The target is a zinc finger CGNR domain-containing protein from Actinomycetes: MVSQETTGAAPRQAPALADAIVELLNSRPHATPLTPDTLADPEIAERILRPFREPALPAPSEGDIAQLRRLRDSLVDVVSQPGAEAAKAAWADVNETTATTAFRHVFDGDGRVALLQVSGPPVVGAVVRAVAELVAQGQFSRIRVCANADCSHAFYDTTRSRTQRWHSYEMCGNRTNVAAYRARARRSV

The starting design is a 64-residue minibinder: MFTEEDKLEIFILKLGRYYAPGLMTADEVLEMVDDYSRSNGFSKKTAKKYKRKLRKMIKEHDAR

This is the structural model for those sequences.
């Protein structure tokens, strides 16, 4: 649901950080037919990573992208688990992949605090900060993977009861459109 | 951070990667823009803009 400038009751919206993380997770190969890894595509990667980049800093290196792909895949493993206990091994992988990123708090004297990254690739640290904030706010658990195994698209569950199972009813829950799309995709090799 | 235009830009670039090797037809990728926009509540005006962009990408690809 996209926010609009109307005065009526606004529907619940995904936080901006969650949107950015979801687009990152969806850069992975998934669905049938399998999507390419779009972090390997410089034009698409630039757009996906824009929320995590500082304009004044150099573009991520190939090594930084490789680390991001590992982090992305570990985060997909986290959000694919049925609950927190099952996700512990995947969180351990996240911790290992991000072990070179370190931060400290900086208080600026005007009532604000910043979290300064002191080691590791800046783009990796930006993703880590986004995930950490979403976890702290209880919002990361709303990032789910579509229950349709032929889709597996990551999405942010905006439902009050955290009961959304498909990323889009119209694309994945509506059997007619989804079945037709999947049949055509399978016939194209 | 991501506007509906940002999301549609990423989406049509991804669709182009399906179209170019022949995995999907032009009609299929254009229909997916409408489906994606409707399921995300994007405006019809924005969806039309990005369908025009995708048609241009298709035309440029086919001219090669």
């Amino acid at each position: 649901m996209v926010s609009q400038e109307t005065t009526g009751a606004a529907p619940r919206q995904a936080p901006a950080l969650a949107d950015a993380i979801v687009e990152l997770l969806n850069s992975r190969p998934h669905a049938t037919p399998l999507t390419p890894d779009t972090l390997a595509d410089p034009e698409i990667a630039e757009r996906i990573l824009r929320p995590f980049r500082e304009p004044a800093l150099p573009a991520p290196s190939e090594g930084d992208i490789a680390q991001l792909r590992r982090l992305r895949d570990s985060l997909v493993d986290v959000v694919s688990q049925p609950g927190a206990e099952a996700a512990k091994a995947a969180w351990a992988d996240v911790n290992e992949t991000t072990a070179t990123t370190a931060f400290r708090h900086v208080f600026d004297g005007d009532g604000r605090v910043a979290l300064l990254q002191v080691s590791g690739p800046p783009v990796v640290g930006a993703v880590v900060r986004a995930v950490a904030e979403l976890v702290a706010q209880g919002q990361f658990s709303r990032i789910r993977v579509c229950a349709n195994a032929d889709c597996s698209h990551a999405f942010y569950d905006t439902t009050r009861s955290r009961t959304q199972r498909w990323h889009s009813y119209e694309m994945c829950g509506n059997r007619t459109n989804v079945a037709a799309y999947r049949a055509r995709a399978r016939r194209s090799v | 951070m991501f506007t509906e235009e940002d999301k549609l830009e990423i989406f049509i670039l991804k669709l182009g990667r399906y179209y170019a090797p022949g995995l999907m037809t032009a009609d299929e990728v254009l229909e997916m823009v409408d489906d994606y926009s409707r399921s995300n509540g994007f405006s019809k005006k924005t969806a039309k803009k990005y369908k025009r962009k995708l048609r241009k990408m298709i035309k440029e690809h086919d001219a090669r």

The site is a mostly helical surface where the target's hydrophobic Ile44, Ile48 and Pro51 lie among the charged Asp19, Glu23, Glu43, Arg47 and Arg50, next to a loop running from Pro33 to Asp41. The binder's N-terminus and first helix cover this surface, while its second helix reaches toward the target's Glu170. All structures and outcomes here are computed predictions, with no experimental check.

## D35N

Does the D35N variant come out better, worse or tied? It is predicted to tie, so the starting design stays. In the binder's second helix, Asp35 only grazes the target's Glu170 and Met171. The neutral Asn35 packs against Glu170, but the binder's Arg38 stops doing so, and its Lys7 loses packing on the target's Asp19. These small changes may cancel out.

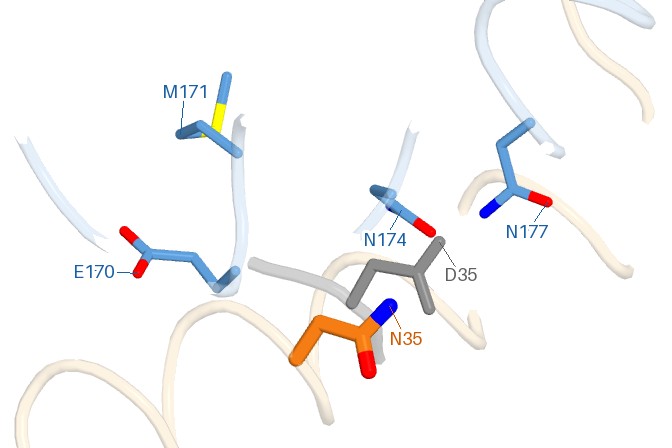
D35N is shown with the old side chain in gray, the new one in orange, and target residues including Glu170 and Met171 in blue. In every panel, a dashed line is a polar contact in that particular model; the text counts only contacts that most of the models share.

## K14Y/R38Y

Does K14Y/R38Y compromise binding relative to the best design so far? Yes, severely, in the prediction. The binder's Lys14 hydrogen-bonds to the backbone of the target's Asn26, and its Arg38 forms a salt bridge with the target's Glu170. With tyrosines in their place, no reliable binding pose emerges. Lost positive charge or added bulk could be responsible, at either position.

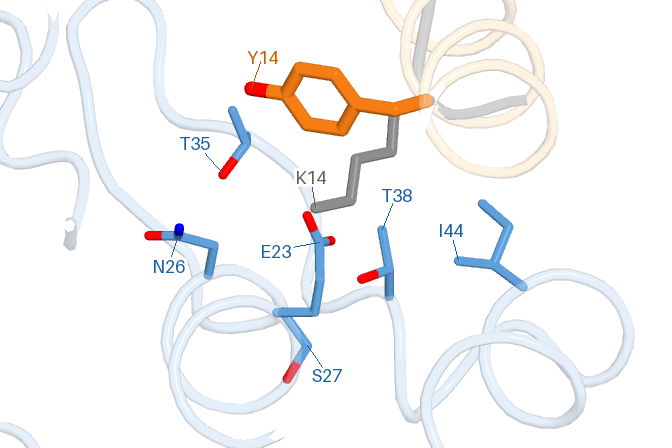
K14Y is overlaid on the earlier pose, near the target's Glu23, Asn26 and Thr38.

## E31Y

What does E31Y do to the interaction with the target? It is predicted to loosen it. Glu31, in the binder's second helix, has no lasting target contact. Tyr31 packs against the target's Tyr181, as the binder's Glu28 now does, while its Arg38 loses packing on the target's Glu170. Extra contact at this edge is evidently no guarantee of improvement.

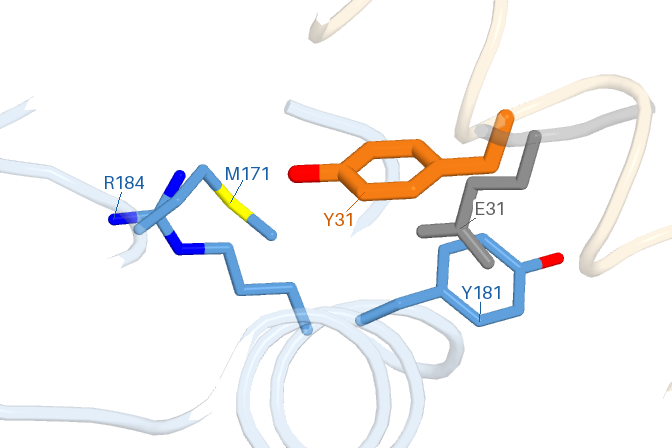
E31Y is shown with the target's Met171, Tyr181 and Arg184.

## K7D/Y18N

With K7D/Y18N, does the binder become less sticky toward the target? Yes, it is predicted to be far less sticky, with no dependable pose. The binder's Lys7 forms a salt bridge with the target's Asp19, which an aspartate would probably repel. The binder's Tyr18 rests on the target's Pro33 and Thr35 and hydrogen-bonds to the Pro33 backbone, a reach that asparagine may lack. Either change could explain the drop.

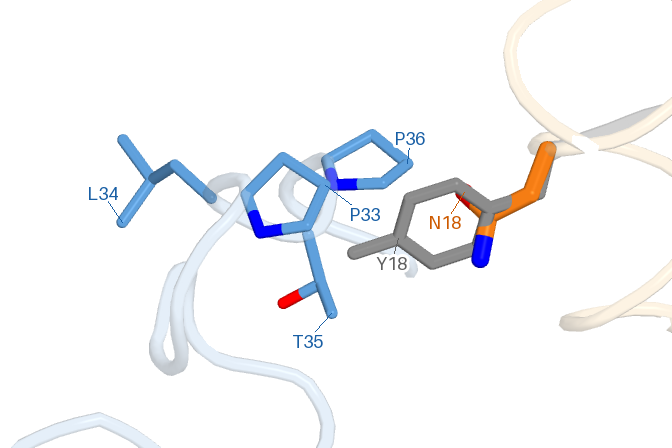
Y18N is overlaid on the earlier pose, beside the target's loop from Pro33 to Pro36.

## E4M

Does E4M make a better or a worse binder? A worse one, by prediction. Neither Glu4 nor Met4, in the binder's first helix, holds a steady contact with the target, yet the pose shifts. The binder's Ile10 gains packing on the target's Glu23, but its Phe2 and Glu9 lose packing on Ile48 and Arg47 respectively, and its Tyr18 loses the hydrogen bond to Pro33. The contacts do not explain why the pose moves.

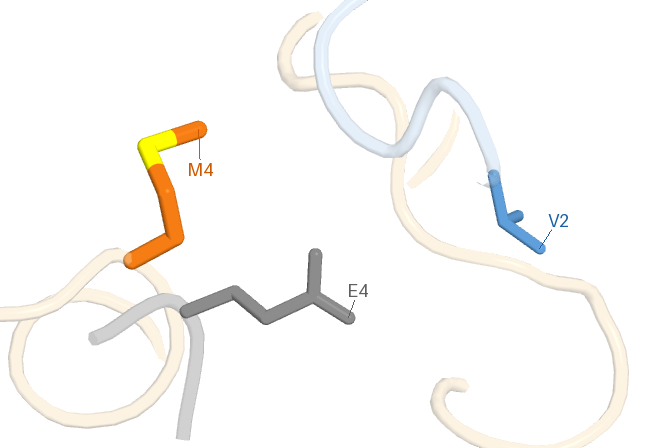
E4M is shown with the target's Val2.

## D6E

True or false: does D6E strengthen binding? True, predicted binding improves, and this variant becomes the best design so far. Asp6, in the binder's first helix, has no stable partner, whereas Glu6 forms a salt bridge with the target's Arg50. The extra methylene group probably brings the same charge within reach. The binder's Lys7 also gains a salt bridge to the target's Glu23 and its Leu23 packs on the target's Pro33, though some packing around the target's Asp19 and Ala20 is lost.

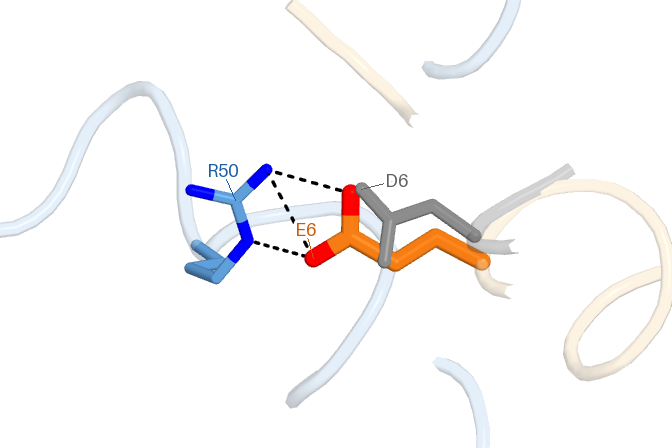
D6E is shown with the target's Arg50.

## E9R/I10N

Is E9R/I10N better, worse or a tie? It is predicted to be much worse, and no convincing pose is found. The binder's Glu9 forms a salt bridge with the target's Arg47, and its Ile10 packs against Arg47 and Ile48. The substitutions would set one positive charge against another and put a polar amide on a hydrophobic patch, and either could be costly.

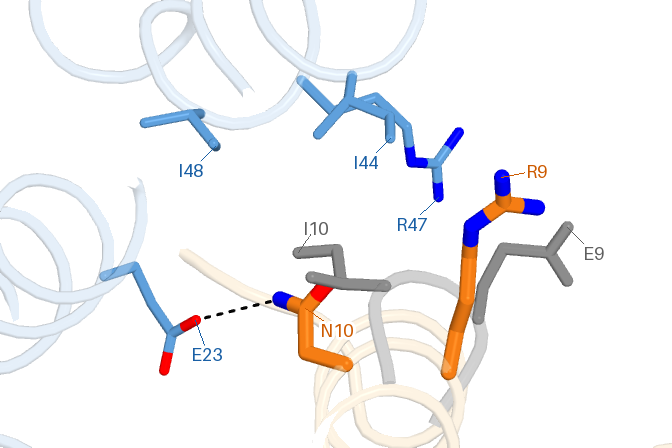
E9R/I10N is shown with the target's Glu23, Ile44, Arg47 and Ile48.

## I10Y

Does I10Y compromise binding? Yes, the predicted loss is large, and the binder has no well-defined placement. This substitution isolates the binder's Ile10, which sits against the target's Arg47 and Ile48. Taken with the asparagine variant, it suggests that the space suits a compact hydrophobic side chain and cannot take a large ring.

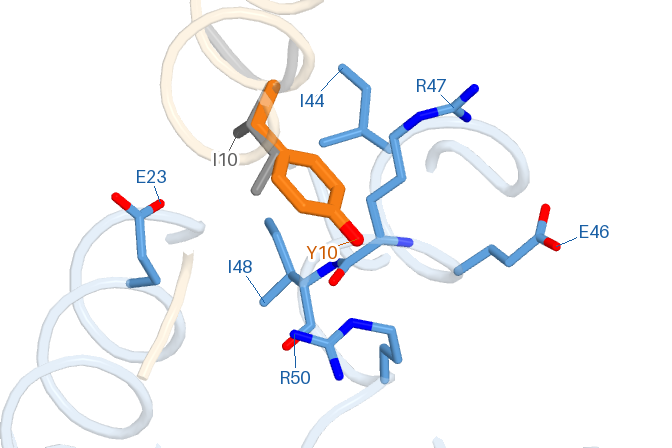
I10Y is overlaid on the earlier pose, among the target's Glu23, Ile44, Arg47 and Ile48.

## F2M

How does F2M affect the interaction? It loosens it greatly in the model. Phe2, in the binder's N-terminal loop, packs against the target's Glu23, Ile48 and Pro51, while Met2 keeps only Glu23. The binder's Glu6 and Lys7 also lose their salt bridges to the target's Arg50 and Glu23, and its Ile10 leaves Ile48. A flat, rigid ring seems to anchor this end in a way that a flexible chain cannot.

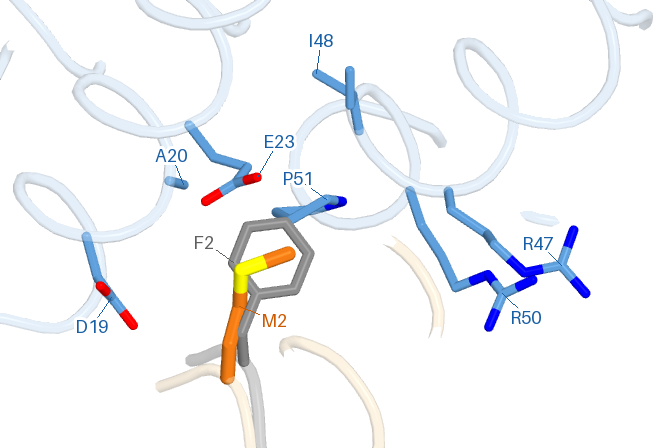
F2M is shown with the target's Glu23, Ile48, Arg50 and Pro51.

## R17A/L23I

Is the R17A/L23I variant less sticky toward the target? Yes, much less, according to the prediction. The binder's Arg17 forms salt bridges with the target's Asp41 and Glu43 and packs on Pro36 and Ile44, but Ala17 retains only Pro36. The binder's Ile23, like Leu23, packs on the target's Pro33 and makes a backbone hydrogen bond to Arg182. Losing the arginine is therefore the likelier cause, though it is not tested alone.

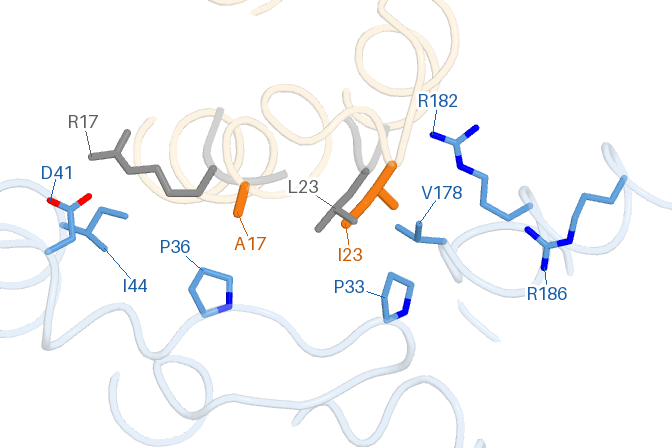
R17A/L23I is shown with the target's Pro33, Pro36, Asp41, Ile44 and Arg182.

## K7Y/E9R/L23I

Does K7Y/E9R/L23I give a better or a worse binder? A far worse one is predicted, with no trustworthy pose. The binder gives up Lys7, which pairs with the target's Asp19 and Glu23, and again reverses the charge facing the target's Arg47. These changes look more disruptive than the conservative swap beside the target's Pro33, but their effects cannot be separated.

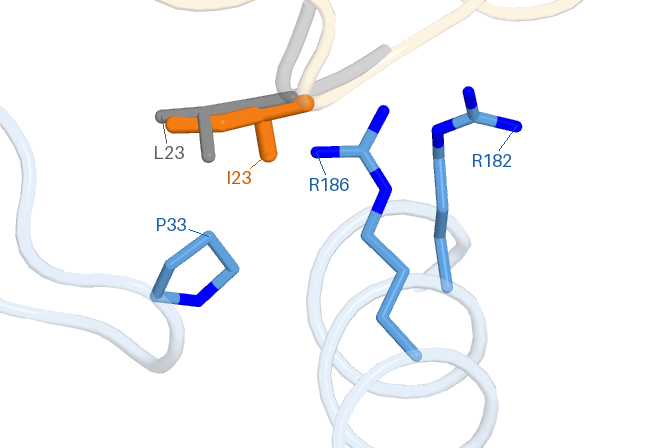
L23I is overlaid on the earlier pose, near the target's Pro33, Arg182 and Arg186.

## E9L/K14P

True or false: does E9L/K14P strengthen binding? False, predicted binding is much weaker, and the binder finds no settled position. Leucine cannot replace the salt bridge from the binder's Glu9 to the target's Arg47. Proline removes the side chain with which the binder's Lys14 reaches the target's Asn26 and Thr38, and it may also distort the first helix.

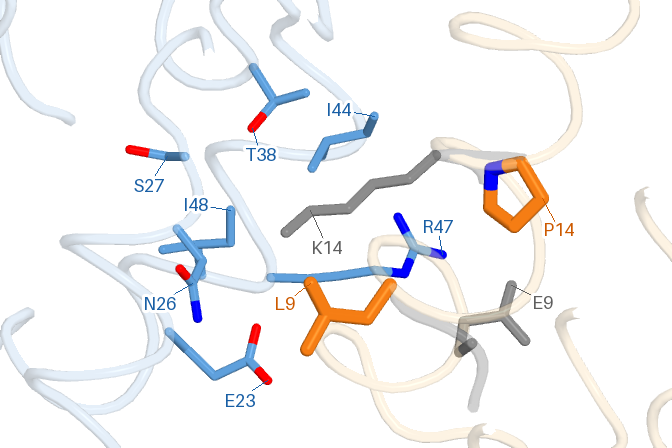
E9L/K14P is overlaid on the earlier pose, near the target's Asn26, Thr38 and Arg47.

## F2V/L23I

Where does F2V/L23I land: better, worse or tied? Far worse in the prediction, which yields no credible pose. Valine is probably too short to span the target's Glu23, Ile48 and Pro51 as the binder's Phe2 does. That agrees with the methionine result, although a contribution from the binder's Ile23, in the loop by the target's Pro33, cannot be excluded.

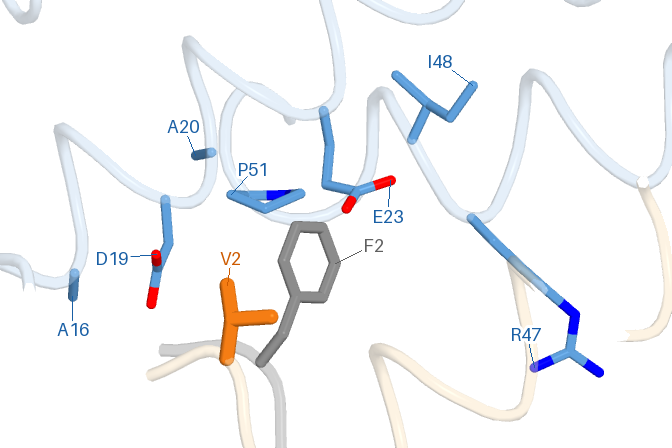
F2V is shown with the target's Ala20, Glu23, Ile48 and Pro51.

## F2L/E6A/E9L

Does F2L/E6A/E9L compromise binding? Yes, it is predicted to do so heavily, leaving the pose unresolved. The binder loses its ring beside the target's Ile48 and Pro51, along with the glutamates that pair with the target's Arg50 and Arg47. Aliphatic side chains offer those arginines no countercharge, which may compound the loss of the ring.

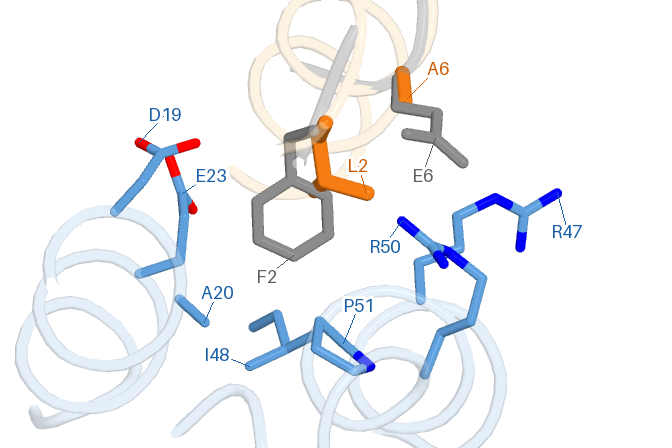
F2L/E6A is overlaid on the earlier pose, near the target's Ile48, Arg50 and Pro51.

## F2L/K7L/S39H

What happens to the interaction with F2L/K7L/S39H? It is predicted to loosen sharply, with no clear pose. The binder again loses the Phe2 ring, this time with the Lys7 charge that complements the target's Asp19 and Glu23. The binder's Ser39 only brushes the target's Ser168, Glu170 and Met171, so the leucines are the stronger suspects.

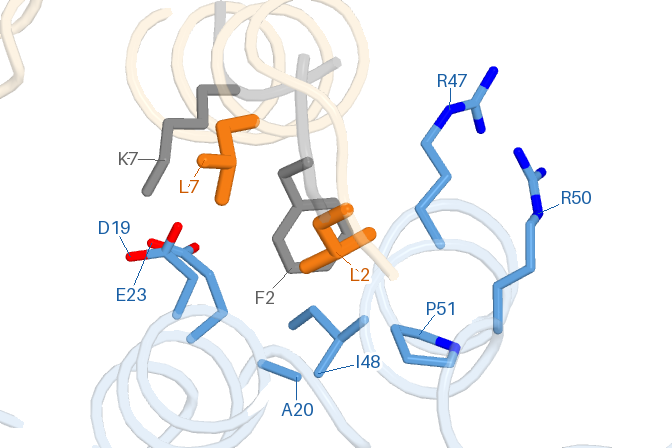
F2L/K7L is shown with the target's Asp19, Glu23, Ile48 and Pro51.

## F11A/P21L/L23I

Does F11A/P21L/L23I make the binder less sticky? No, it is predicted to be stickier, and it becomes the best design so far. The binder's Pro21 has no steady target contact, whereas Leu21 packs on the target's Pro36. The binder's Ile23 stays on Pro33 without the hydrogen bond to Arg182, and position 11 makes no regular contact before or after.

The pose shifts, so that the binder's Tyr18 gains the target's Pro36 but loses its hydrogen bond to Pro33, and its Arg17 lets go of the target's Glu43 and Ile44. Hydrophobic packing on the proline-rich loop may outweigh these losses, but no substitution can be credited alone.

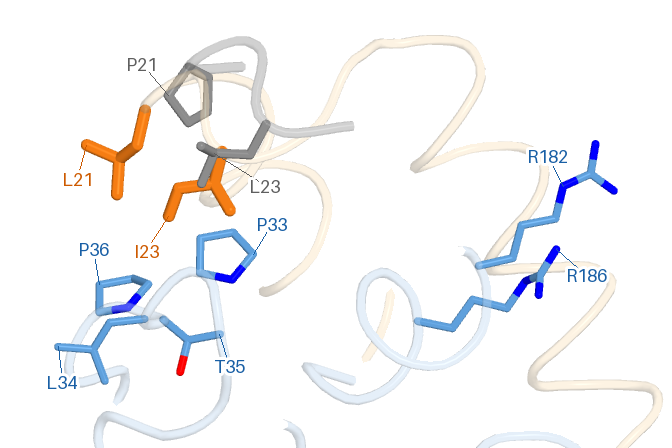
P21L/L23I is shown with the target's Pro33, Thr35, Pro36 and Arg182.

## F2Y/T46N

Does F2Y/T46N yield a better or a worse binder? A better one is predicted, and it takes over as the best design so far. Compared with Phe2, the binder's Tyr2 keeps the target's Glu23 and Pro51, adds packing on Asp19 and Ala20, and hydrogen-bonds to the Ile48 backbone. The binder's Met1 gains a backbone hydrogen bond to the target's Arg50, while its Ile10 packs on the target's Glu23 and its Lys14 forms a salt bridge there.

Position 46, in the binder's third helix, has no steady target contact in either form. Keeping the ring and adding a hydroxyl is thus the likely benefit, though F2Y is not tested alone.

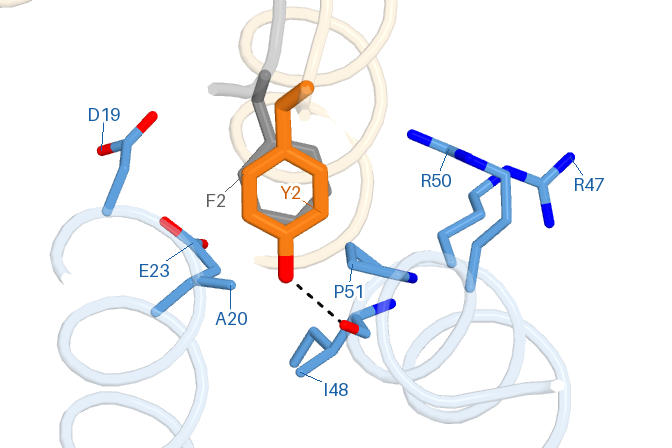
F2Y is shown with the target's Asp19, Ala20, Glu23, Ile48 and Pro51.

## E6I/E9Y/Y18F

True or false: does E6I/E9Y/Y18F strengthen binding? False, it is predicted to weaken greatly, with no reliable pose. The binder's Glu6 and Glu9 can no longer offer their charges to the target's Arg50 and Arg47. Phenylalanine keeps the ring that the binder's Tyr18 lays on the target's Thr35 and Pro36, so the lost salt bridges are the more plausible explanation.

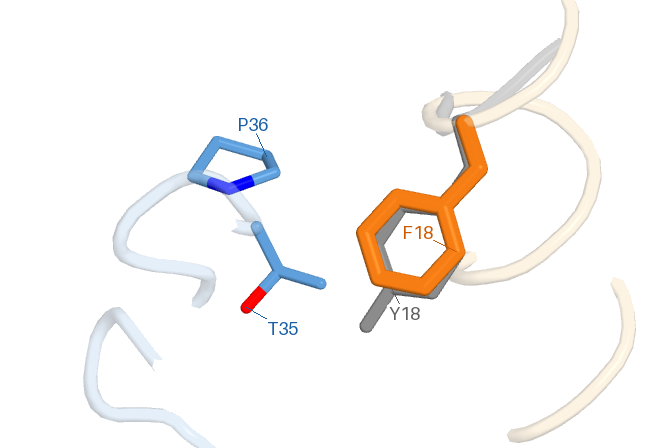
Y18F is overlaid on the earlier pose, beside the target's Thr35 and Pro36.

## What the target wants

The best design overall carries F2Y/D6E/F11A/P21L/L23I/T46N, and its confidently modelled interface is predicted to be far better than that of the start: MYTEEEKLEIAILKLGRYYALGIMTADEVLEMVDDYSRSNGFSKKNAKKYKRKLRKMIKEHDAR

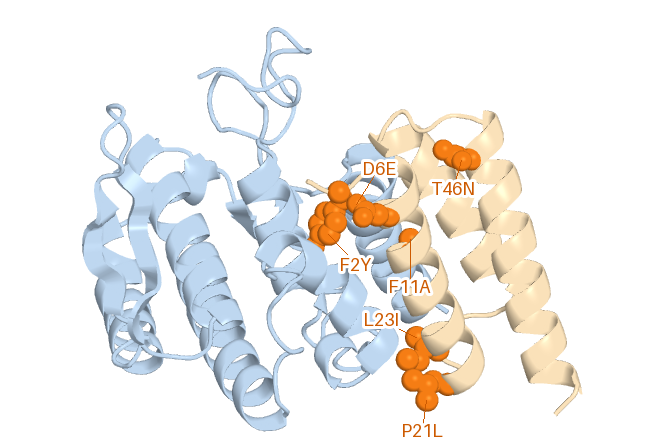
The final complex is shown with the target in pale blue, the binder in pale orange, and side chains that differ from the start as orange spheres.

The predictions favor an aromatic anchor at binder position 2, with tyrosine reaching the target's Ile48 backbone, and a compact hydrophobic residue at position 10 against the target's Arg47 and Ile48. The binder's Leu13, never varied, packs nearby on the target's Ile44.

Around this core they favor matched charges: glutamates at binder positions 6 and 9 for the target's Arg50 and Arg47, and the binder's Lys7, Lys14 and Arg17 for the target's Asp19, Glu23 and Asp41. The binder's Tyr18, Leu21 and Ile23 supply packing on the target's loop from Pro33 to Pro36. Much of this evidence comes from combined substitutions, so individual roles remain inferences.

The predictions argue against an aliphatic residue at binder position 2, a bulky or polar one at position 10, proline in the middle of the first helix, and removing or reversing the paired charges. The substitutions tried in the second helix bring no predicted gain.